Target: endoribonuclease YbeY from Actinomycetota.

Target sequence: MSIEIANESGADVDTDAVLAVARHALDEMGVNQLAELSVLLVDIDYMAELNHRWMGGDGPTDVLAFPMDEGSVDHGPGENAAAGAEPALLGDIVLCPEVAAKQAVTAGHSTADELHLLTVHGVLHLLGYDHAEPEEEREMFALQARLLASWRSTRSR

Starting minibinder: SPEREAEKRELRGRISRVKAAIRRLAGNLAEVQAALANPGVGKKRRKELEAREHMLKFLIFMLEERLKRVKKQLAAL

All structures and binding effects described here were predicted by computation, and none was measured.

## Step 1: R14K

R14, on the binder's first helix, formed a hydrogen bond with target S2. With R14K, predicted binding held steady, and the starting design remained the current lead. Lysine kept both the positive charge and the bond to S2, which probably made the two residues interchangeable here.

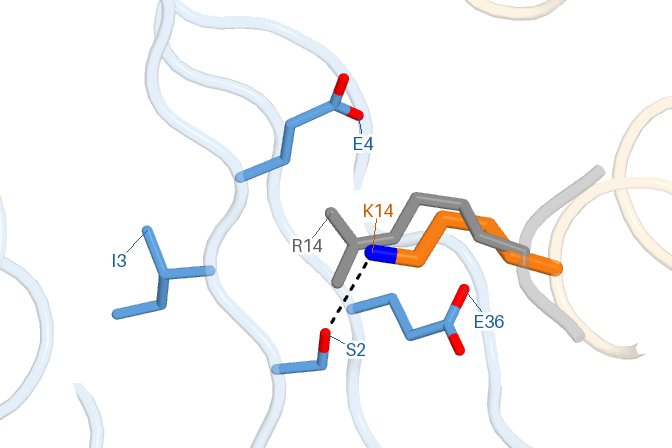
R14K near target S2, I3, E4 and E36, with the old side chain in gray, the new one in orange and target residues in blue. The close-ups each come from a single predicted structure, whose polar contacts are dashed; only those that persist from model to model count as bonds in the text.

## Step 2: M55R

Binder M55, on the second helix, rested against target W54. When M55R was tried, modelled binding rose, and the variant became the current lead. Arginine kept the W54 contact and added a hydrogen bond to the backbone of target E70. Its long stem apparently stood in for methionine while its polar tip reached the target's loop.

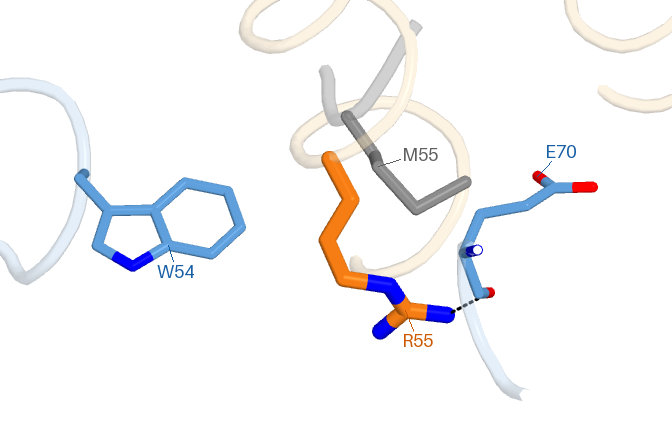
M55R with target W54 and E70.

## Step 3: R14A

R14A cut back the binder side chain that hydrogen-bonded to target S2. The computed verdict was neutral, and the edit was not kept. Alanine had no lasting contact with the target, while binder R24 gained a hydrogen bond to the backbone of target E70. Either the S2 bond was worth little or the new one offset its loss.

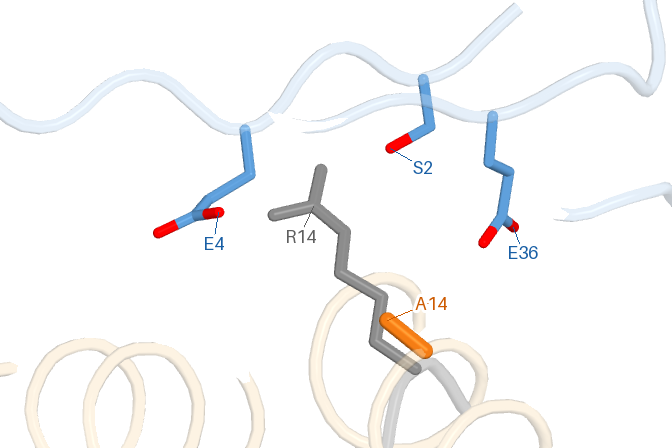
R14A with target S2, E4 and E36.

## Step 4: M62Q

Binder M62, midway along the second helix, lay against F66 and D92 on the target's strands. In silico, M62Q lowered affinity sharply, so methionine stayed. Glutamine still touched F66 and formed a hydrogen bond with D92, but binder F58 lost contact with target L50. Burying a polar amide beside an aromatic ring probably cost more than the hydrogen bond repaid.

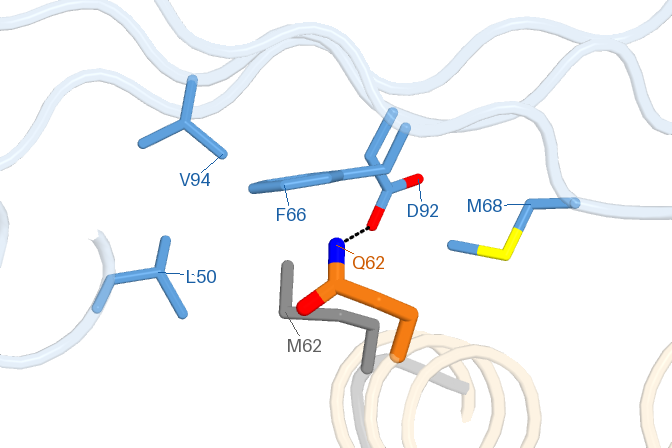
M62Q with target L50, F66, M68, D92 and V94.

## Step 5: L56A

L56, on the binder's second helix, leaned on target E70. With L56A, predicted binding was about the same, and the current lead stood. Alanine made no persistent target contact, suggesting that leucine's contact with this charged loop residue contributed little.

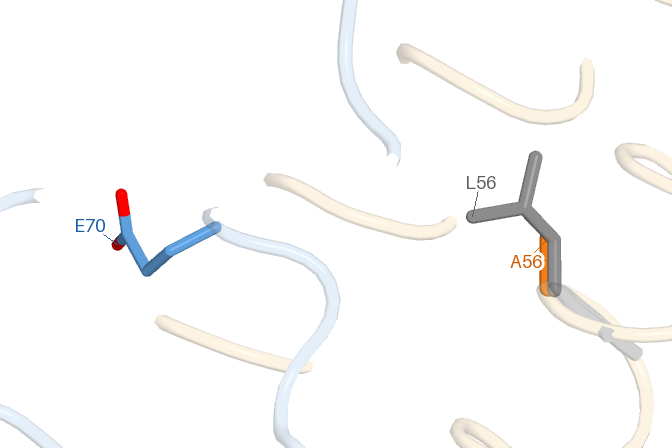
L56A with target E70.

## Step 6: E64R

Binder E64, also on the second helix, had no regular partner on the target. The charge reversal E64R was tried; modelled binding held steady, and the edit was left out. Arginine found no partner either, so the position was probably too far from the target for its charge to matter.

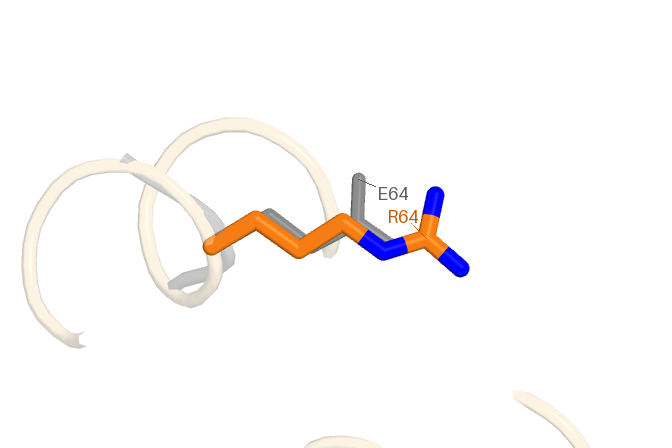
E64R, with no target residue close enough to be drawn.

## Step 7: F61K

F61K replaced a ring on the binder's second helix that lay against target R53. The predicted effect was strongly unfavorable, and F61 was retained. Lysine made no stable target contact, and binder R66 lost its hydrogen bond to the backbone of target G91. Binder R24 and N28 gained bonds to the backbone of target M68 and E70, respectively, and N28 met target G71, without making up the loss. Removing the ring was the likely cause, perhaps compounded by placing a positive charge near R53.

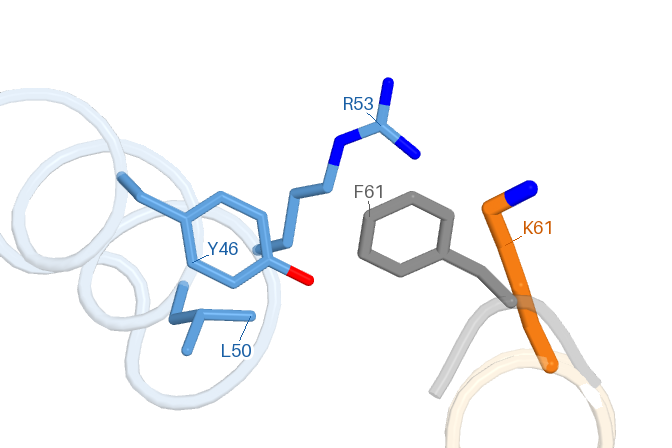
F61K with target Y46, L50 and R53.

## Step 8: R14M

Binder R14 still held its hydrogen bond to target S2. In silico, R14M raised affinity, and it joined M55R in the current lead. Methionine settled against S2 and E4 on a target strand. Elsewhere, binder R24 touched target G71 and bonded to its backbone, and binder L25 met target E70. Since lysine and alanine had both been neutral, the gain plausibly came from a long, uncharged side chain covering the strand.

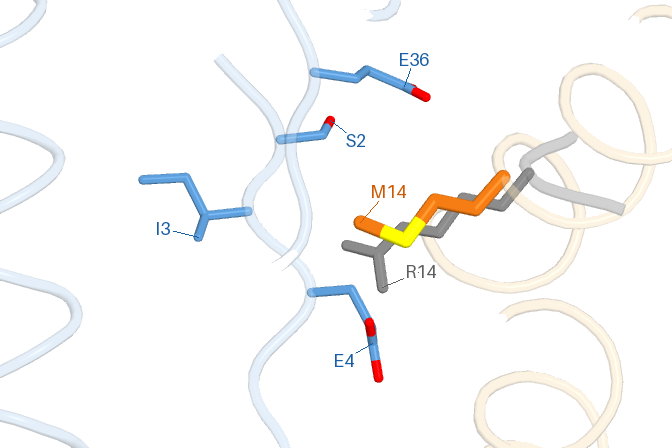
R14M with target S2, I3, E4 and E36.

## Step 9: R55M

In the current lead, binder R55 formed a salt bridge with target D69. With R55M, which restored the starting residue, predicted binding weakened, so arginine stayed. Methionine had no steady partner, and binder R24 and R52 lost their contacts with target G71 and E70, respectively, although binder E10 gained a hydrogen bond to target S2. Together with step 2, this suggested that a positive charge here helps hold the acidic loop.

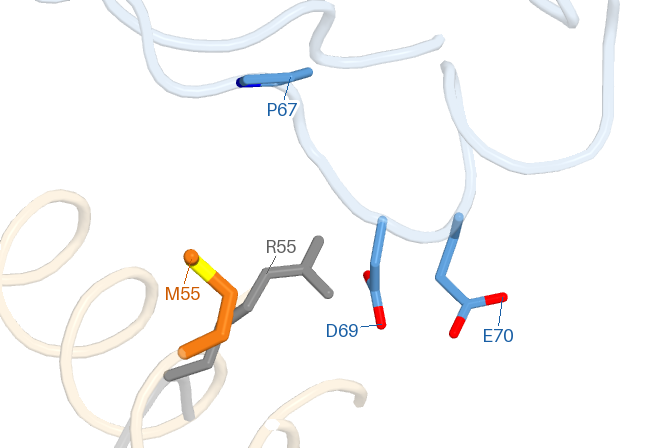
R55M with target P67, D69 and E70.

## Step 10: R17Y

Binder R17, on the first helix, lay against target E36 and P87 and formed a salt bridge with E36. When R17Y was tried, modelled binding dropped, and the edit was discarded. Tyrosine touched target E36, P87 and L89 and hydrogen-bonded to the backbone of the latter two. However, the salt bridge was gone, and binder M14 and R24 parted from target S2 and G71, respectively. The added contacts apparently could not replace the charge pair.

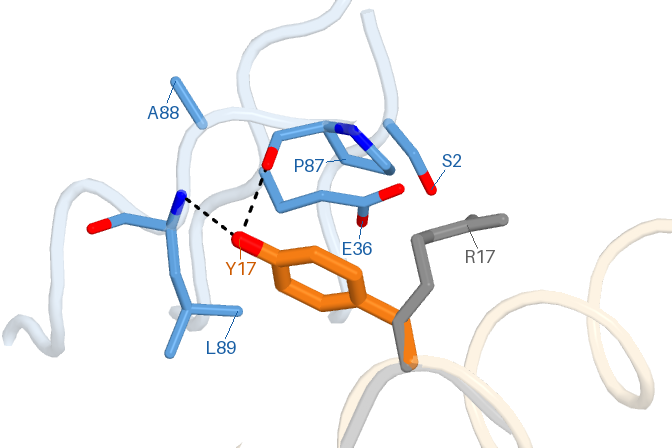
R17Y with target S2, E36, P87, A88 and L89.

## Step 11: R17E

R17E reversed the charge of the same binder arginine, the partner of target E36 and P87. The computed verdict was strongly unfavorable, and R17 remained. Glutamate sat close to the similarly charged E36, and binder R24 and L25 lost contacts with the target's loop, though binder E10 bonded to target S2. Repulsion on top of a lost salt bridge would explain why this cost more than tyrosine.

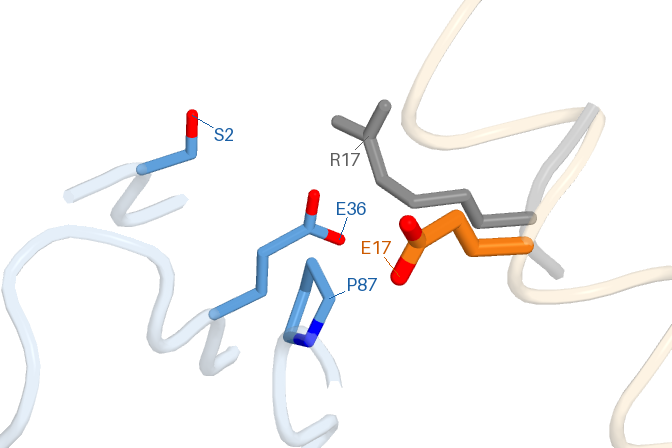
R17E with target S2, E36 and P87.

## Step 12: A21G

Binder A21, on the first helix, only grazed target L89. A21G was predicted to raise affinity and was carried forward with R14M/M55R. Glycine's contact with L89 was also marginal, but binder L63 now reached that residue. Binder R17 kept its salt bridge to target E36 while fitting less closely, and binder R24 lost its bond to the backbone of target G71. Glycine usually destabilizes a helix, but removing the methyl group may have let this one seat better; the contacts did not settle the matter.

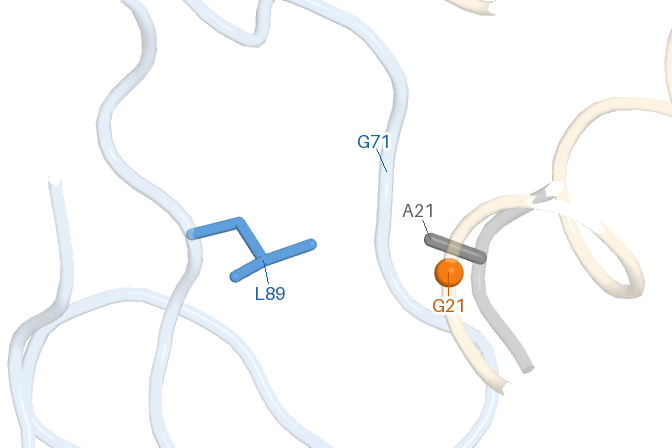
A21G with target G71 and L89.

## Step 13: L25F

L25, on the binder's first helix, nestled against target M68 and E70. With L25F, predicted binding weakened, and leucine was kept. Phenylalanine touched only M68, and binder F58 lost target L50, although binder R24 gained a salt bridge to E70. The bulkier ring may have fitted the loop poorly and shifted the binder.

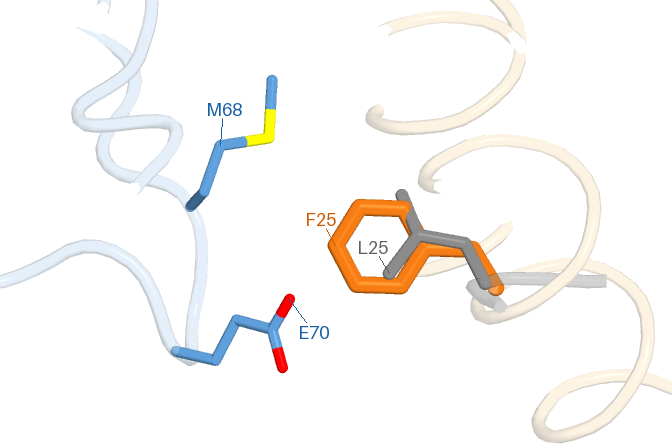
L25F with target M68 and E70.

## Step 14: K72R

Binder K72, near the end of the second helix, made no consistent target contact. K72R was tried; modelled binding was essentially unchanged, and the current lead stood. Arginine did form a salt bridge with target E8, but such pairs at the rim of an interface compete with water, which may explain the lack of gain.

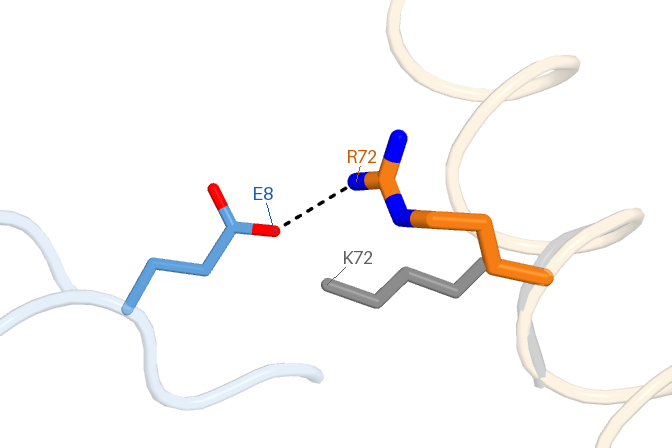
K72R with target E8.

## Step 15: F61I

F61I replaced the binder ring that now rested on target W54. The predicted effect was strongly unfavorable, and the edit was dropped. The variant could not be placed reliably on the target, so no contacts could explain the result. With lysine also faring badly, the position seemed to need the reach and flat face of a ring, beyond hydrophobicity alone.

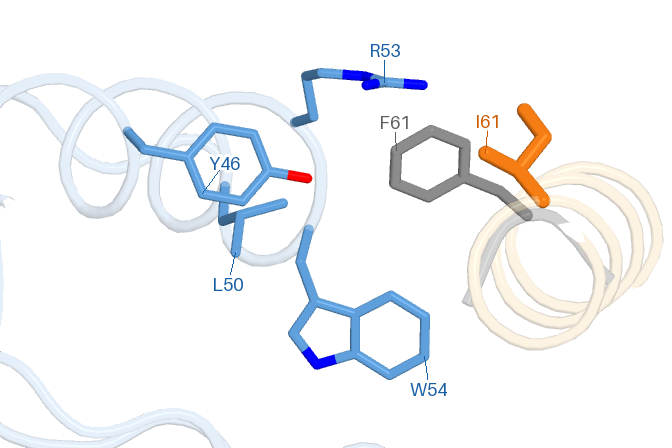
F61I with target Y46, L50, R53 and W54.

## Step 16: E65Q

Binder E65, on the second helix, just brushed target Y46. In silico, E65Q left affinity about the same, and it was not adopted. Glutamine skimmed Y46 in much the same way, suggesting that the negative charge mattered little.

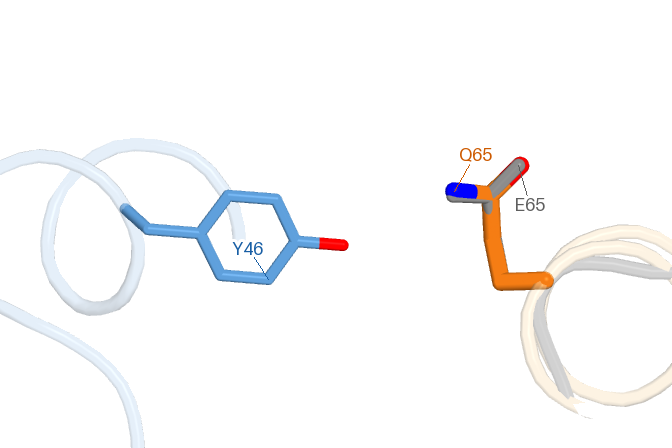
E65Q with target Y46.

## Step 17: R69Q

Binder R69, on the second helix, formed a salt bridge with target E4, hydrogen-bonded to target S38 and lay against target E8 and L40. With R69Q, predicted binding weakened greatly, so arginine stayed. No trustworthy bound arrangement emerged for the variant. Glutamine is shorter and uncharged, and presumably could not maintain this network across the target's strands.

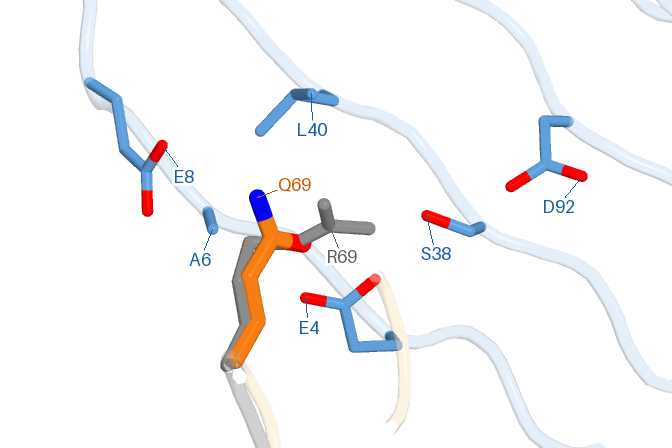
R69Q, laid onto the earlier design's pose, with target E4, A6, E8, S38, L40 and D92.

## Step 18: F58Y

Binder F58, on the second helix, sat among target L50, W54 and F66. When F58Y was tried, modelled binding fell steeply, and the current lead was unchanged. Tyrosine kept W54 and F66 but exchanged L50 for the target's own M55. Binder E10 and L59 gained contacts with target S2 and F66, respectively. The added hydroxyl was probably hard to accommodate in this nonpolar pocket and displaced the ring.

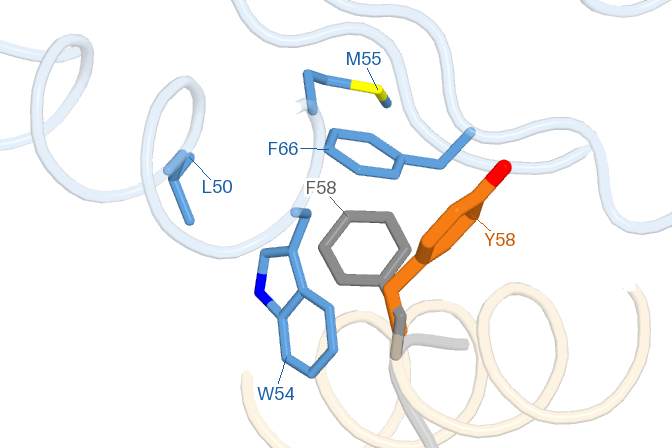
F58Y with target L50, W54, M55 and F66.

## The best design

The best design carried R14M/A21G/M55R and ranked far above the start in predicted binding, with a confidently modelled interface.

Final sequence: SPEREAEKRELRGMISRVKAGIRRLAGNLAEVQAALANPGVGKKRRKELEAREHRLKFLIFMLEERLKRVKKQLAAL

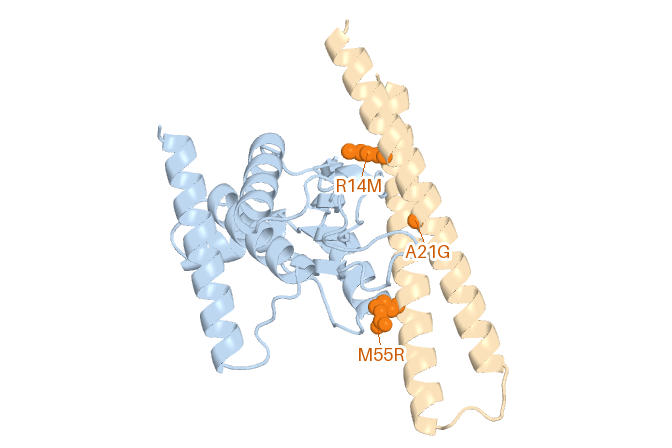
The whole final complex, with the target in pale blue, the binder in pale orange and the side chains that differ from the start as orange spheres.

## What the target wants from a binder

The predictions favored a nonpolar center on the binder's second helix: phenylalanine at 58 for target L50, W54 and F66, phenylalanine at 61 beside target W54, and methionine at 62 against target F66. Tyrosine at 58, lysine or isoleucine at 61 and glutamine at 62 all carried large penalties.

Around that center, they favored arginines facing the target's acidic residues: binder R17 at target E36, R55 at the target's D69–E70 loop, and R69 at target E4. Every tested replacement of these lowered predicted binding, most severely R17E and R69Q.

On the binder's first helix, fit appeared to matter, with methionine preferred at 14, glycine over alanine at 21 and leucine over phenylalanine at 25. The edits tried at binder positions 56, 64, 65 and 72 made little difference. Overall, the predictions favored keeping polar groups out of the center, negative charge away from target E36 and extra bulk away from target M68 and E70.